Client: How can a binder grip a site made largely of loops, where charged side chains and exposed backbone lie among small nonpolar patches? My target is ribose-5-phosphate isomerase B.

Target sequence: MRIHLGGDHAAYELLGELVTFLEEEGHEVVNHGPHTYDAADDYPVFVLRAAQAVATDPGSLGIVLGGSGNGEQMAANRVRGIRAALAYNEELASLAREHNDAQVLSIGARMNTVEQAKAMAKTFVETPFSHDPRHQRRIDMLTAYQEDGTLPPLPTG

Starting minibinder: DDSAEVEAELAAVRAEFLKTANPAQLKALAYLMRYVNFAKRRVRALERKRRRLGGAAGNSPAQRAKLRRLKKLYRKHMRTAMRFMRMSMQ

Backbone model:
């Protein structure tokens, strides 16, 4: 499977660790940077490129990395058609796939050990979307809102 | 082994599902089968590696644990595909 990675200086070492780990697991990894450490870099530079690559590469997934992962999740979610989920354990990484068809996972390098981040990444890339109609319906509502601002109707009493 | 039983079940469910599946259902099944097939290839690759190493190296606790985890993942993916197909036929 092709996996797009991106982050910032806060996750520079973790980014390198995940590239090696995912290649060893048999995936094709595309590293969108940073490729050199720069304490002053800005995560949107690399995260938006990784998320855009996922959006234009059917069947691929992405992992974005930062200090807490919050900003990276927000940045990836600005890319049309991308659903990015923040996870801090394997269960959240699995549910992001099974329930939400998240194509991008955000991980905080300051919030997780390298071993925890590897486990979350592995679980995320190995877990398919379930295709449960309940979850698909909710995803379709998000898509419709993004396309033209259509709000789902309020529940009828 | 347990994987062979699940493989046989998958084939039977798939045969029934294909009788009435529409294009969207076929696309969803193809998607789920990518995960099944990738997991299968990983199991087969590890079995080949263990055979090449042979002896204690090929049957180490670490190698056995890795194979068990890959087979469990393979079975999980087959069951996910079967659940989708069964739900689609209801």
């Amino acid at each position: 499977m092709r996996i797009h990675l991106g982050g910032d200086h806060a996750a520079y070492e973790l980014l390198g660790e995940l590239v090696t780990f995912l290649e060893e697991e048999g995936h094709e990894v595309v590293n969108h940077g940073p490729h050199t450490y720069d304490a002053a870099d800005d995560y949107p530079v690399f995260v938006l490129r990784a998320a855009q690559a996922v959006a234009t590469d059917p069947g691929s997934l992405g992992i974005v990395l930062g200090g807490s992962g919050n900003g990276e999740q927000m940045a990836a979610n600005r890319v049309r058609g991308i659903r990015a989920a923040l996870a801090y354990n394997e269960e959240l990484a699995s549910l992001a796939r099974e329930h939400n068809d998240a194509q991008v996972l955000s991980i905080g390098a300051r919030m997780n050990t390298v071993e925890q981040a590897k486990a979350m990444a592995k679980t995320f890339v190995e877990t398919p979307f379930s295709h449960d109609p309940r979850h698909q319906r909710r995803i379709d509502m998000l898509t419709a809102y993004q396309e033209d601002g259509t709000l789902p109707p309020l529940p009828t009493g | 082994d347990d994987s062979a039983e699940v493989e046989a079940e998958l084939a039977a469910v798939r045969a029934e599902f294909l009788k009435t599946a529409n294009p969207a259902q076929l696309k969803a099944l193809a998607y789920l089968m990518r995960y099944v097939n990738f997991a299968k290839r990983r199991v087969r690759a590890l079995e080949r590696k263990r055979r090449r190493l042979g002896g204690a190296a090929g049957n180490s606790p670490a190698q056995r644990a890795k194979l068990r985890r890959l087979k469990k993942l393979y079975r999980k993916h087959m069951r996910t595909a079967m659940r989708f197909m069964r739900m689609s036929m209801q």

Consultant: It has to cover those patches while giving any buried polar groups a partner. All structures and outcomes here are computed predictions, untested by experiment. We compare each design with the template, the best design so far.

Client: Binder L73 rests against target E126, and binder F84 against target H131. Suppose L73F/F84T were present. Would this become a poorer binder?

Consultant: Yes, a far poorer one is predicted, with no reliable placement on the target. Crowding at 73 or losing the ring at 84 could be responsible.

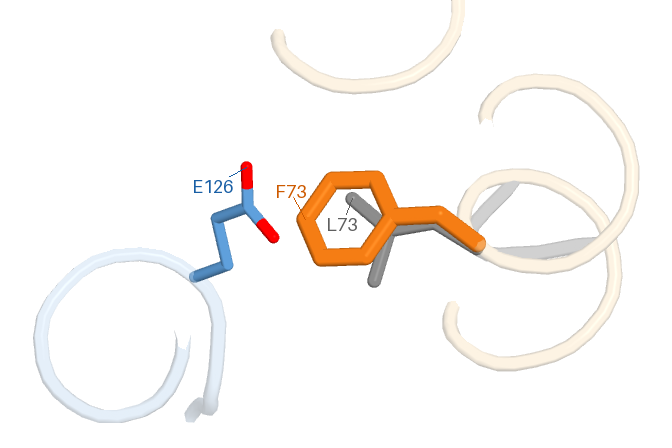
L73F is overlaid on the earlier pose near target E126, with the old side chain gray, the new one orange and the target blue. These views use one predicted model apiece and draw its polar contacts as dashes; the text follows the consensus of the predictions, so the two can differ.

Client: Binder Y31 hydrogen-bonds to target R97 and the F129 backbone, and touches P128, F129 and H131. Binder F38 meets target H27. Would Y31E/F38T be a step backward?

Consultant: No, a predicted step forward, and it becomes the template. E31 touches and hydrogen-bonds to target H131, while T38 has no lasting contact. Pairing a carboxylate with histidine may help, though either mutation could account for the gain.

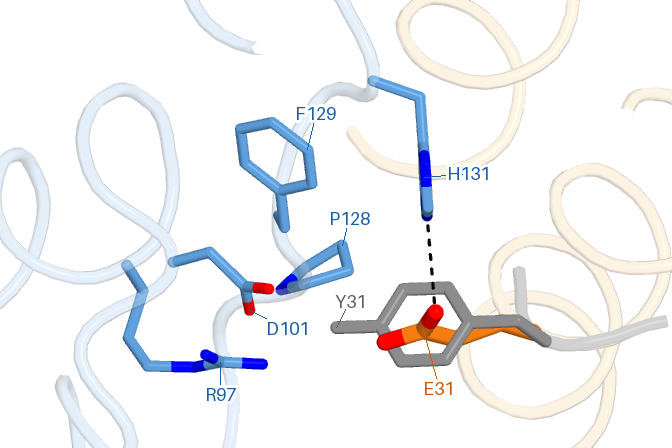
Y31E is shown with target R97, P128, F129 and H131.

Client: Binder Y35 lies against target M1, E126, T127 and P128, and binder L73 against E126. Is Y35W/L73A expected to enhance or reduce affinity?

Consultant: It is expected to reduce it. W35 keeps those neighbors and adds target V125, but A73 lets go of E126. Alanine is probably too short, though tryptophan may also fit less well.

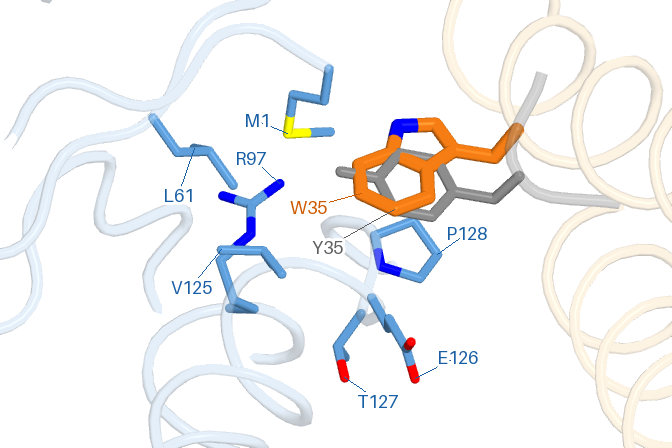
Y35W is shown among target M1, V125, E126, T127 and P128.

Client: Binder T80 and M87 have no persistent target contact in this template. Could T80A/M87F boost affinity?

Consultant: No, predicted binding stays level, so the template stands. A80 remains out of contact, and F87 reaches target P133, apparently to little benefit.

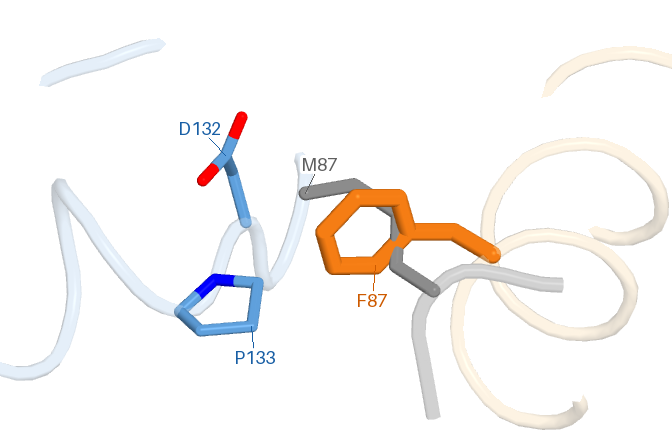
M87F is shown beside target D132 and P133.

Client: Binder L73 leans on target E126, while binder T80 has no regular partner. Is L73H/T80N worse at binding than the template?

Consultant: Yes, it is predicted to be worse. H73 only grazes E126, and N80 gains nothing. Leucine may cover the glutamate's carbon stem better than a polar ring does.

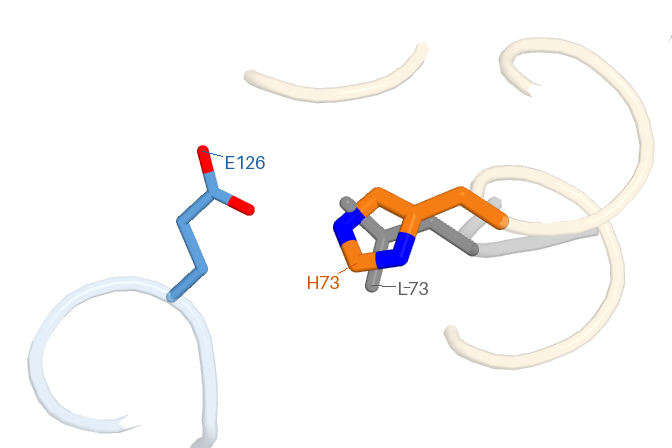
L73H is shown beside target E126.

Client: Binder E31 hydrogen-bonds to target H131, and binder L32 covers target P128 and H131. Would ordering E31P/L32F give me a better binder?

Consultant: No, a far worse one is expected, and no dependable complex emerges. Proline lacks a backbone amide hydrogen and probably disrupts the second helix, while phenylalanine may add crowding.

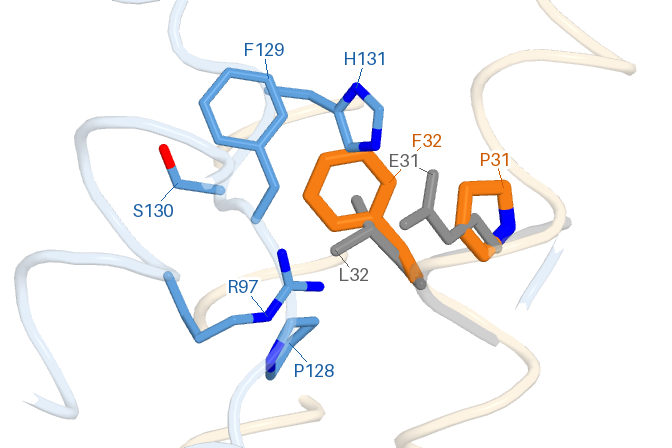
E31P/L32F is overlaid on the earlier pose near target P128, F129, S130 and H131.

Client: Binder Y35 spans target M1 and E126 through P128, and binder R42 forms a salt bridge with E126. Suppose Y35I/R42H were present. Would binding be poorer?

Consultant: Yes, far poorer in the prediction, leaving the bound position uncertain. Isoleucine lacks tyrosine's broad face, and the shorter, mostly neutral histidine is unlikely to preserve the salt bridge.

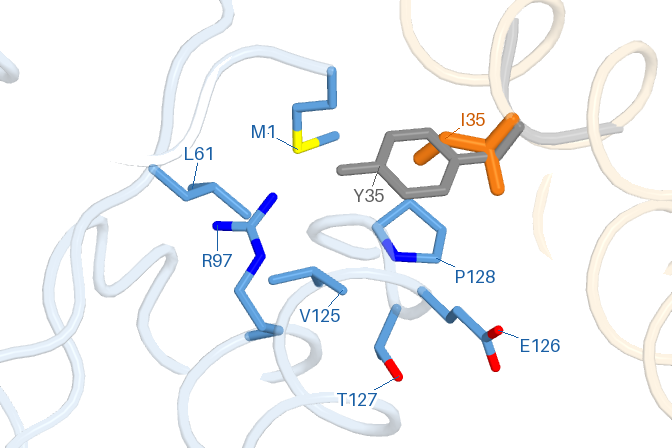
Y35I is overlaid on the earlier pose near target M1, R97, E126 and P128.

Client: Binder R69 makes no stable target contact, and binder F84 touches target H131. Would R69Y/F84Y be a step backward?

Consultant: No, a computed step forward, and both mutations enter the template. Y69 lies against target K122 and E126 and hydrogen-bonds to E126, while Y84 stays on H131. The new contacts suggest that Y69 helps, but its effect is not isolated.

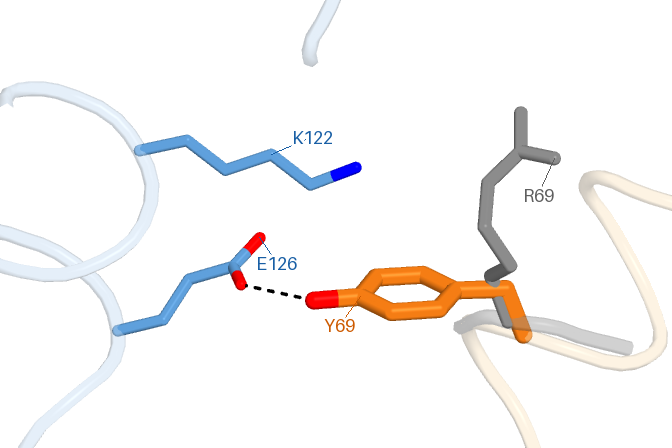
R69Y is shown near target K122 and E126, with the old binder overlaid on the new pose.

Client: Binder E31 bonds to target H131. Besides its packing, binder Y35 now hydrogen-bonds to target R97 and the T127 backbone. Should E31L/Y35I enhance or reduce affinity?

Consultant: It is expected to reduce it sharply, with no trustworthy bound arrangement. Neither new side chain can form hydrogen bonds, so hydrophobicity alone seems insufficient here.

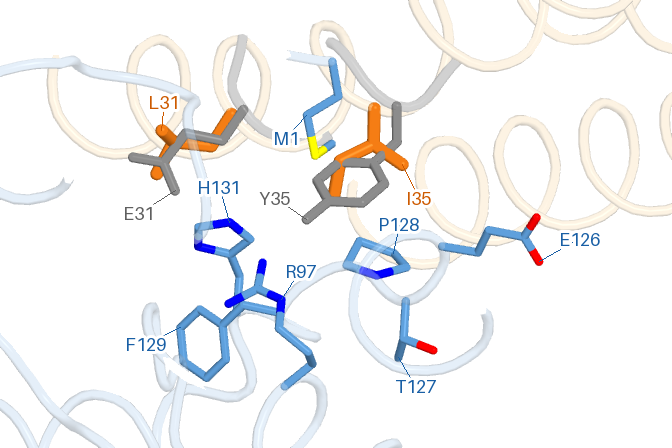
E31L/Y35I is overlaid on the earlier pose near target R97, T127, P128 and H131.

Client: Neither V43 nor S88 of the binder consistently touches the target. Could V43I/S88A boost affinity?

Consultant: Yes, predicted binding rises, making this the template. Neither new residue engages the target, so contacts do not explain the gain. Both favor helices more than their predecessors do, which might steady the binder.

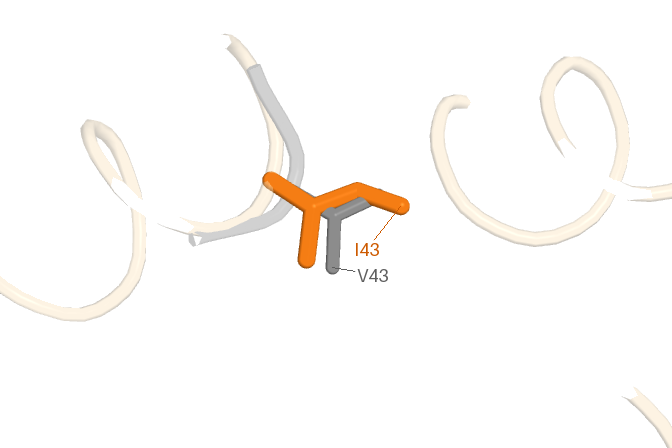
V43I is shown with no target residue near enough to draw.

Client: Binder R14 has no target partner, and binder M87 now touches target P133. Is R14M/M87R worse at binding than the template?

Consultant: No, it is modelled as equivalent, and the template stays. M14 makes no contact and R87 loses P133, while binder K66 picks up target E25. The P133 contact appears dispensable.

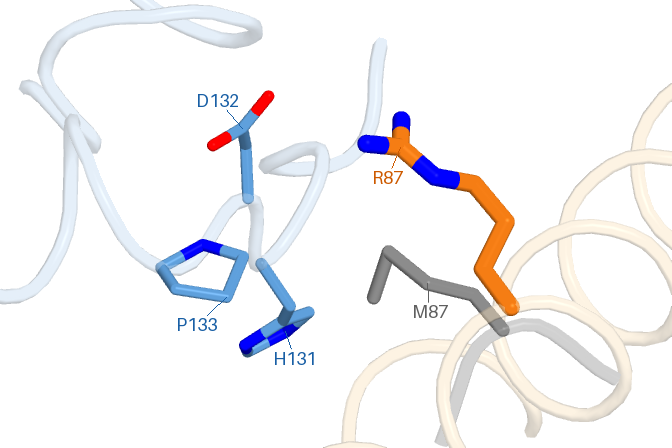
M87R is shown with target H131, D132 and P133.

Client: Binder A28 sits against target H131, and binder M87 against target P133. Would ordering A28L/M87Y give me a better binder?

Consultant: No, a worse one is predicted. L28 still meets H131, but Y87 leaves P133. Binder L32 loses target P128 and H131, and binder Y84 loses H131, although binder R34 gains target M1. The larger leucine may wedge its neighbors away from the loop.

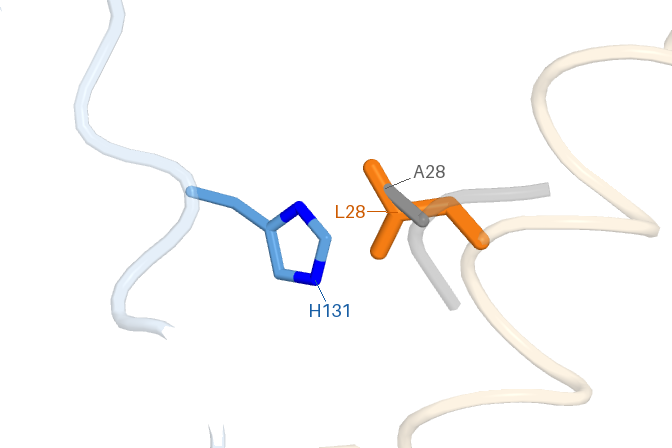
A28L is shown beside target H131.

Client: Binder E31 bonds to target H131, while binder Y35 bonds to target R97 and covers M1 and E126 through P128. Suppose E31R/Y35E were present. Would this be a poorer binder?

Consultant: Yes, a much poorer one by prediction, with no convincing placement. E35 would replace a ring with negative charge near target E126, and R31 might be repelled by target R97.

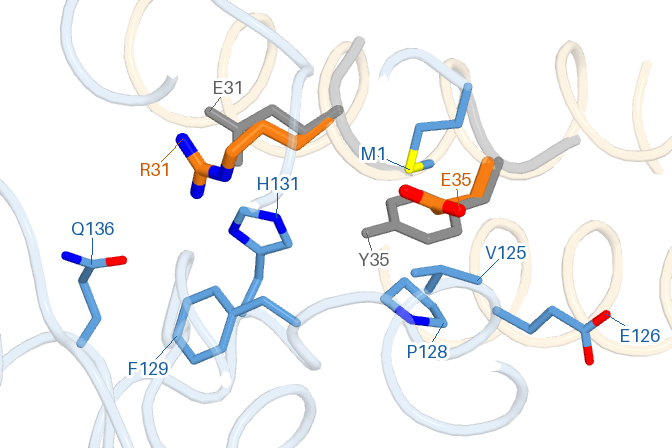
E31R/Y35E is overlaid on the earlier pose near target M1, E126, P128 and H131.

Client: Binder E31 pairs with target H131, and binder H77 hydrogen-bonds to the target's E126 backbone. Would E31Y/H77Y be a step backward?

Consultant: Yes, modelled binding worsens. Y31 recovers its original contacts, and Y77 keeps the backbone bond while touching target E126 and P128. However, binder R34, Y35 and T38 lose target G59, E126 and M1, respectively. The larger rings may gain local contacts at the expense of overall fit.

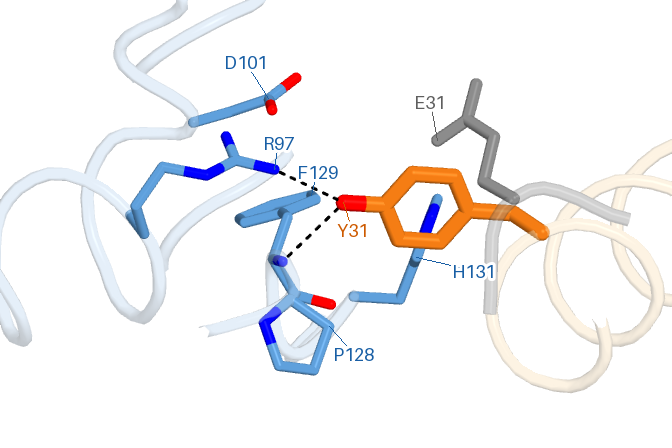
E31Y is shown with target R97, P128, F129 and H131.

Client: Binder Y69 contacts target K122 and E126, and binder H77 bonds to the E126 backbone. Is Y69L/H77F expected to enhance or reduce affinity?

Consultant: A large reduction is expected. L69 disengages, and F77 touches target E126 and P128 without hydrogen bonding. Binder T38, R42 and K66 lose contacts with target M1, H27 and E25, respectively, and R42 approaches the like-charged target K122. Removing the hydrogen bonds to E126 plausibly unsettles the region.

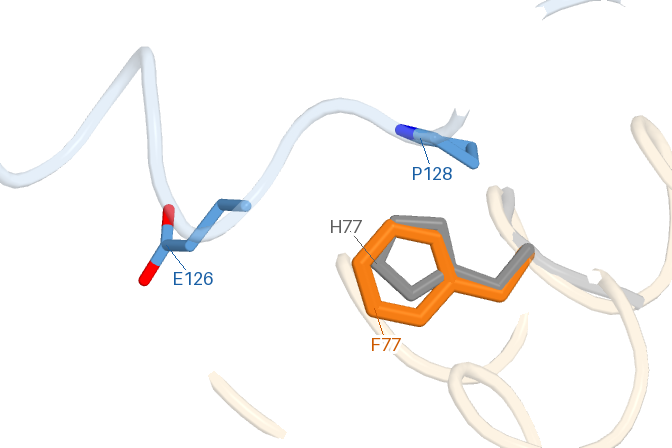
H77F is shown with target E126 and P128.

Client: Binder L32 covers target P128 and H131. Binder R42 forms salt bridges with target E25 and E126, bonds to the E25 backbone and touches H27. Could L32Y/R42N boost affinity?

Consultant: No, predicted binding falls steeply. Y32 keeps its packing and adds bonds to the target's F129 and S130 backbone. N42 retains the E25 backbone bond and touches target G26, but forms no salt bridges. Binder T38, K66 and Y69 also lose contacts with target M1, E25 and E126, respectively. The missing positive charge may outweigh the added bonds.

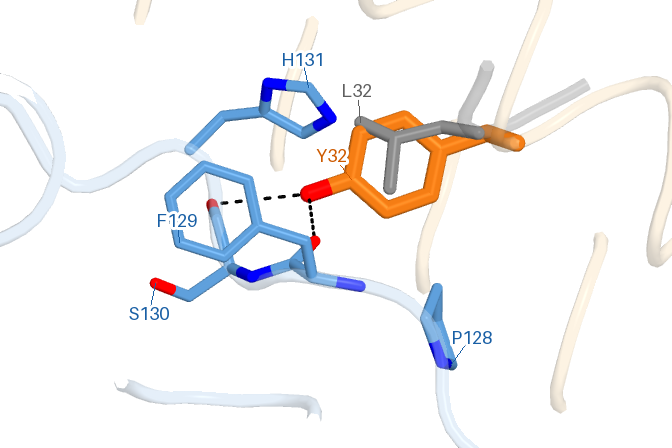
L32Y is shown with target P128, F129, S130 and H131.

Client: Which design is best overall?

Consultant: The one carrying Y31E/F38T/V43I/R69Y/F84Y/S88A. It is predicted to bind far better than the start, with a confidently modelled interface.

Final sequence: DDSAEVEAELAAVRAEFLKTANPAQLKALAELMRYVNTAKRRIRALERKRRRLGGAAGNSPAQRAKLRYLKKLYRKHMRTAMRYMRMAMQ

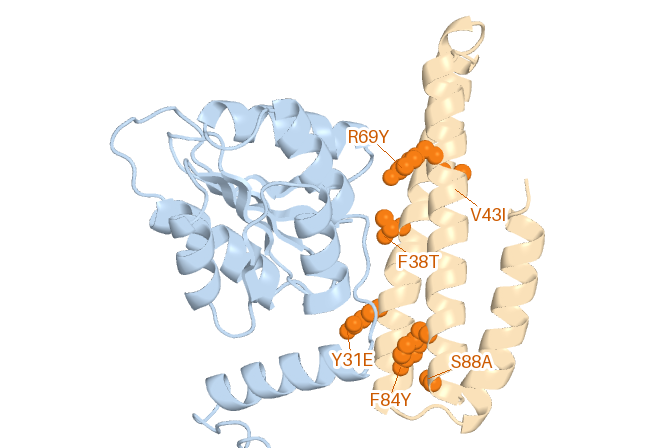
The final complex shows the target in pale blue and the binder in pale orange, with mutated side chains as orange spheres.

Client: What does this target want from a binder?

Consultant: Mutations come in pairs here, so individual preferences are inferences. On the binder's second helix, the predictions favor small A28, hydrogen-bonding E31 and aliphatic L32 around target H131. They also favor binder Y35, whose ring covers target M1 and E126 through P128 while its hydroxyl reaches R97, and a positive binder R42 between target E25 and E126.

On the third helix, they favor surrounding target E126 with Y69 and H77 for hydrogen bonds and L73 for packing. Binder K66 adds a salt bridge to target E25, and binder Y84 lays a ring on target H131. Binder I43 and A88 may help indirectly, while position 87 looks fairly tolerant.

The predictions argue against proline in the second helix, extra bulk at 28, replacing Y35 or L73, and stripping the target's glutamates of their charged or hydrogen-bonding partners.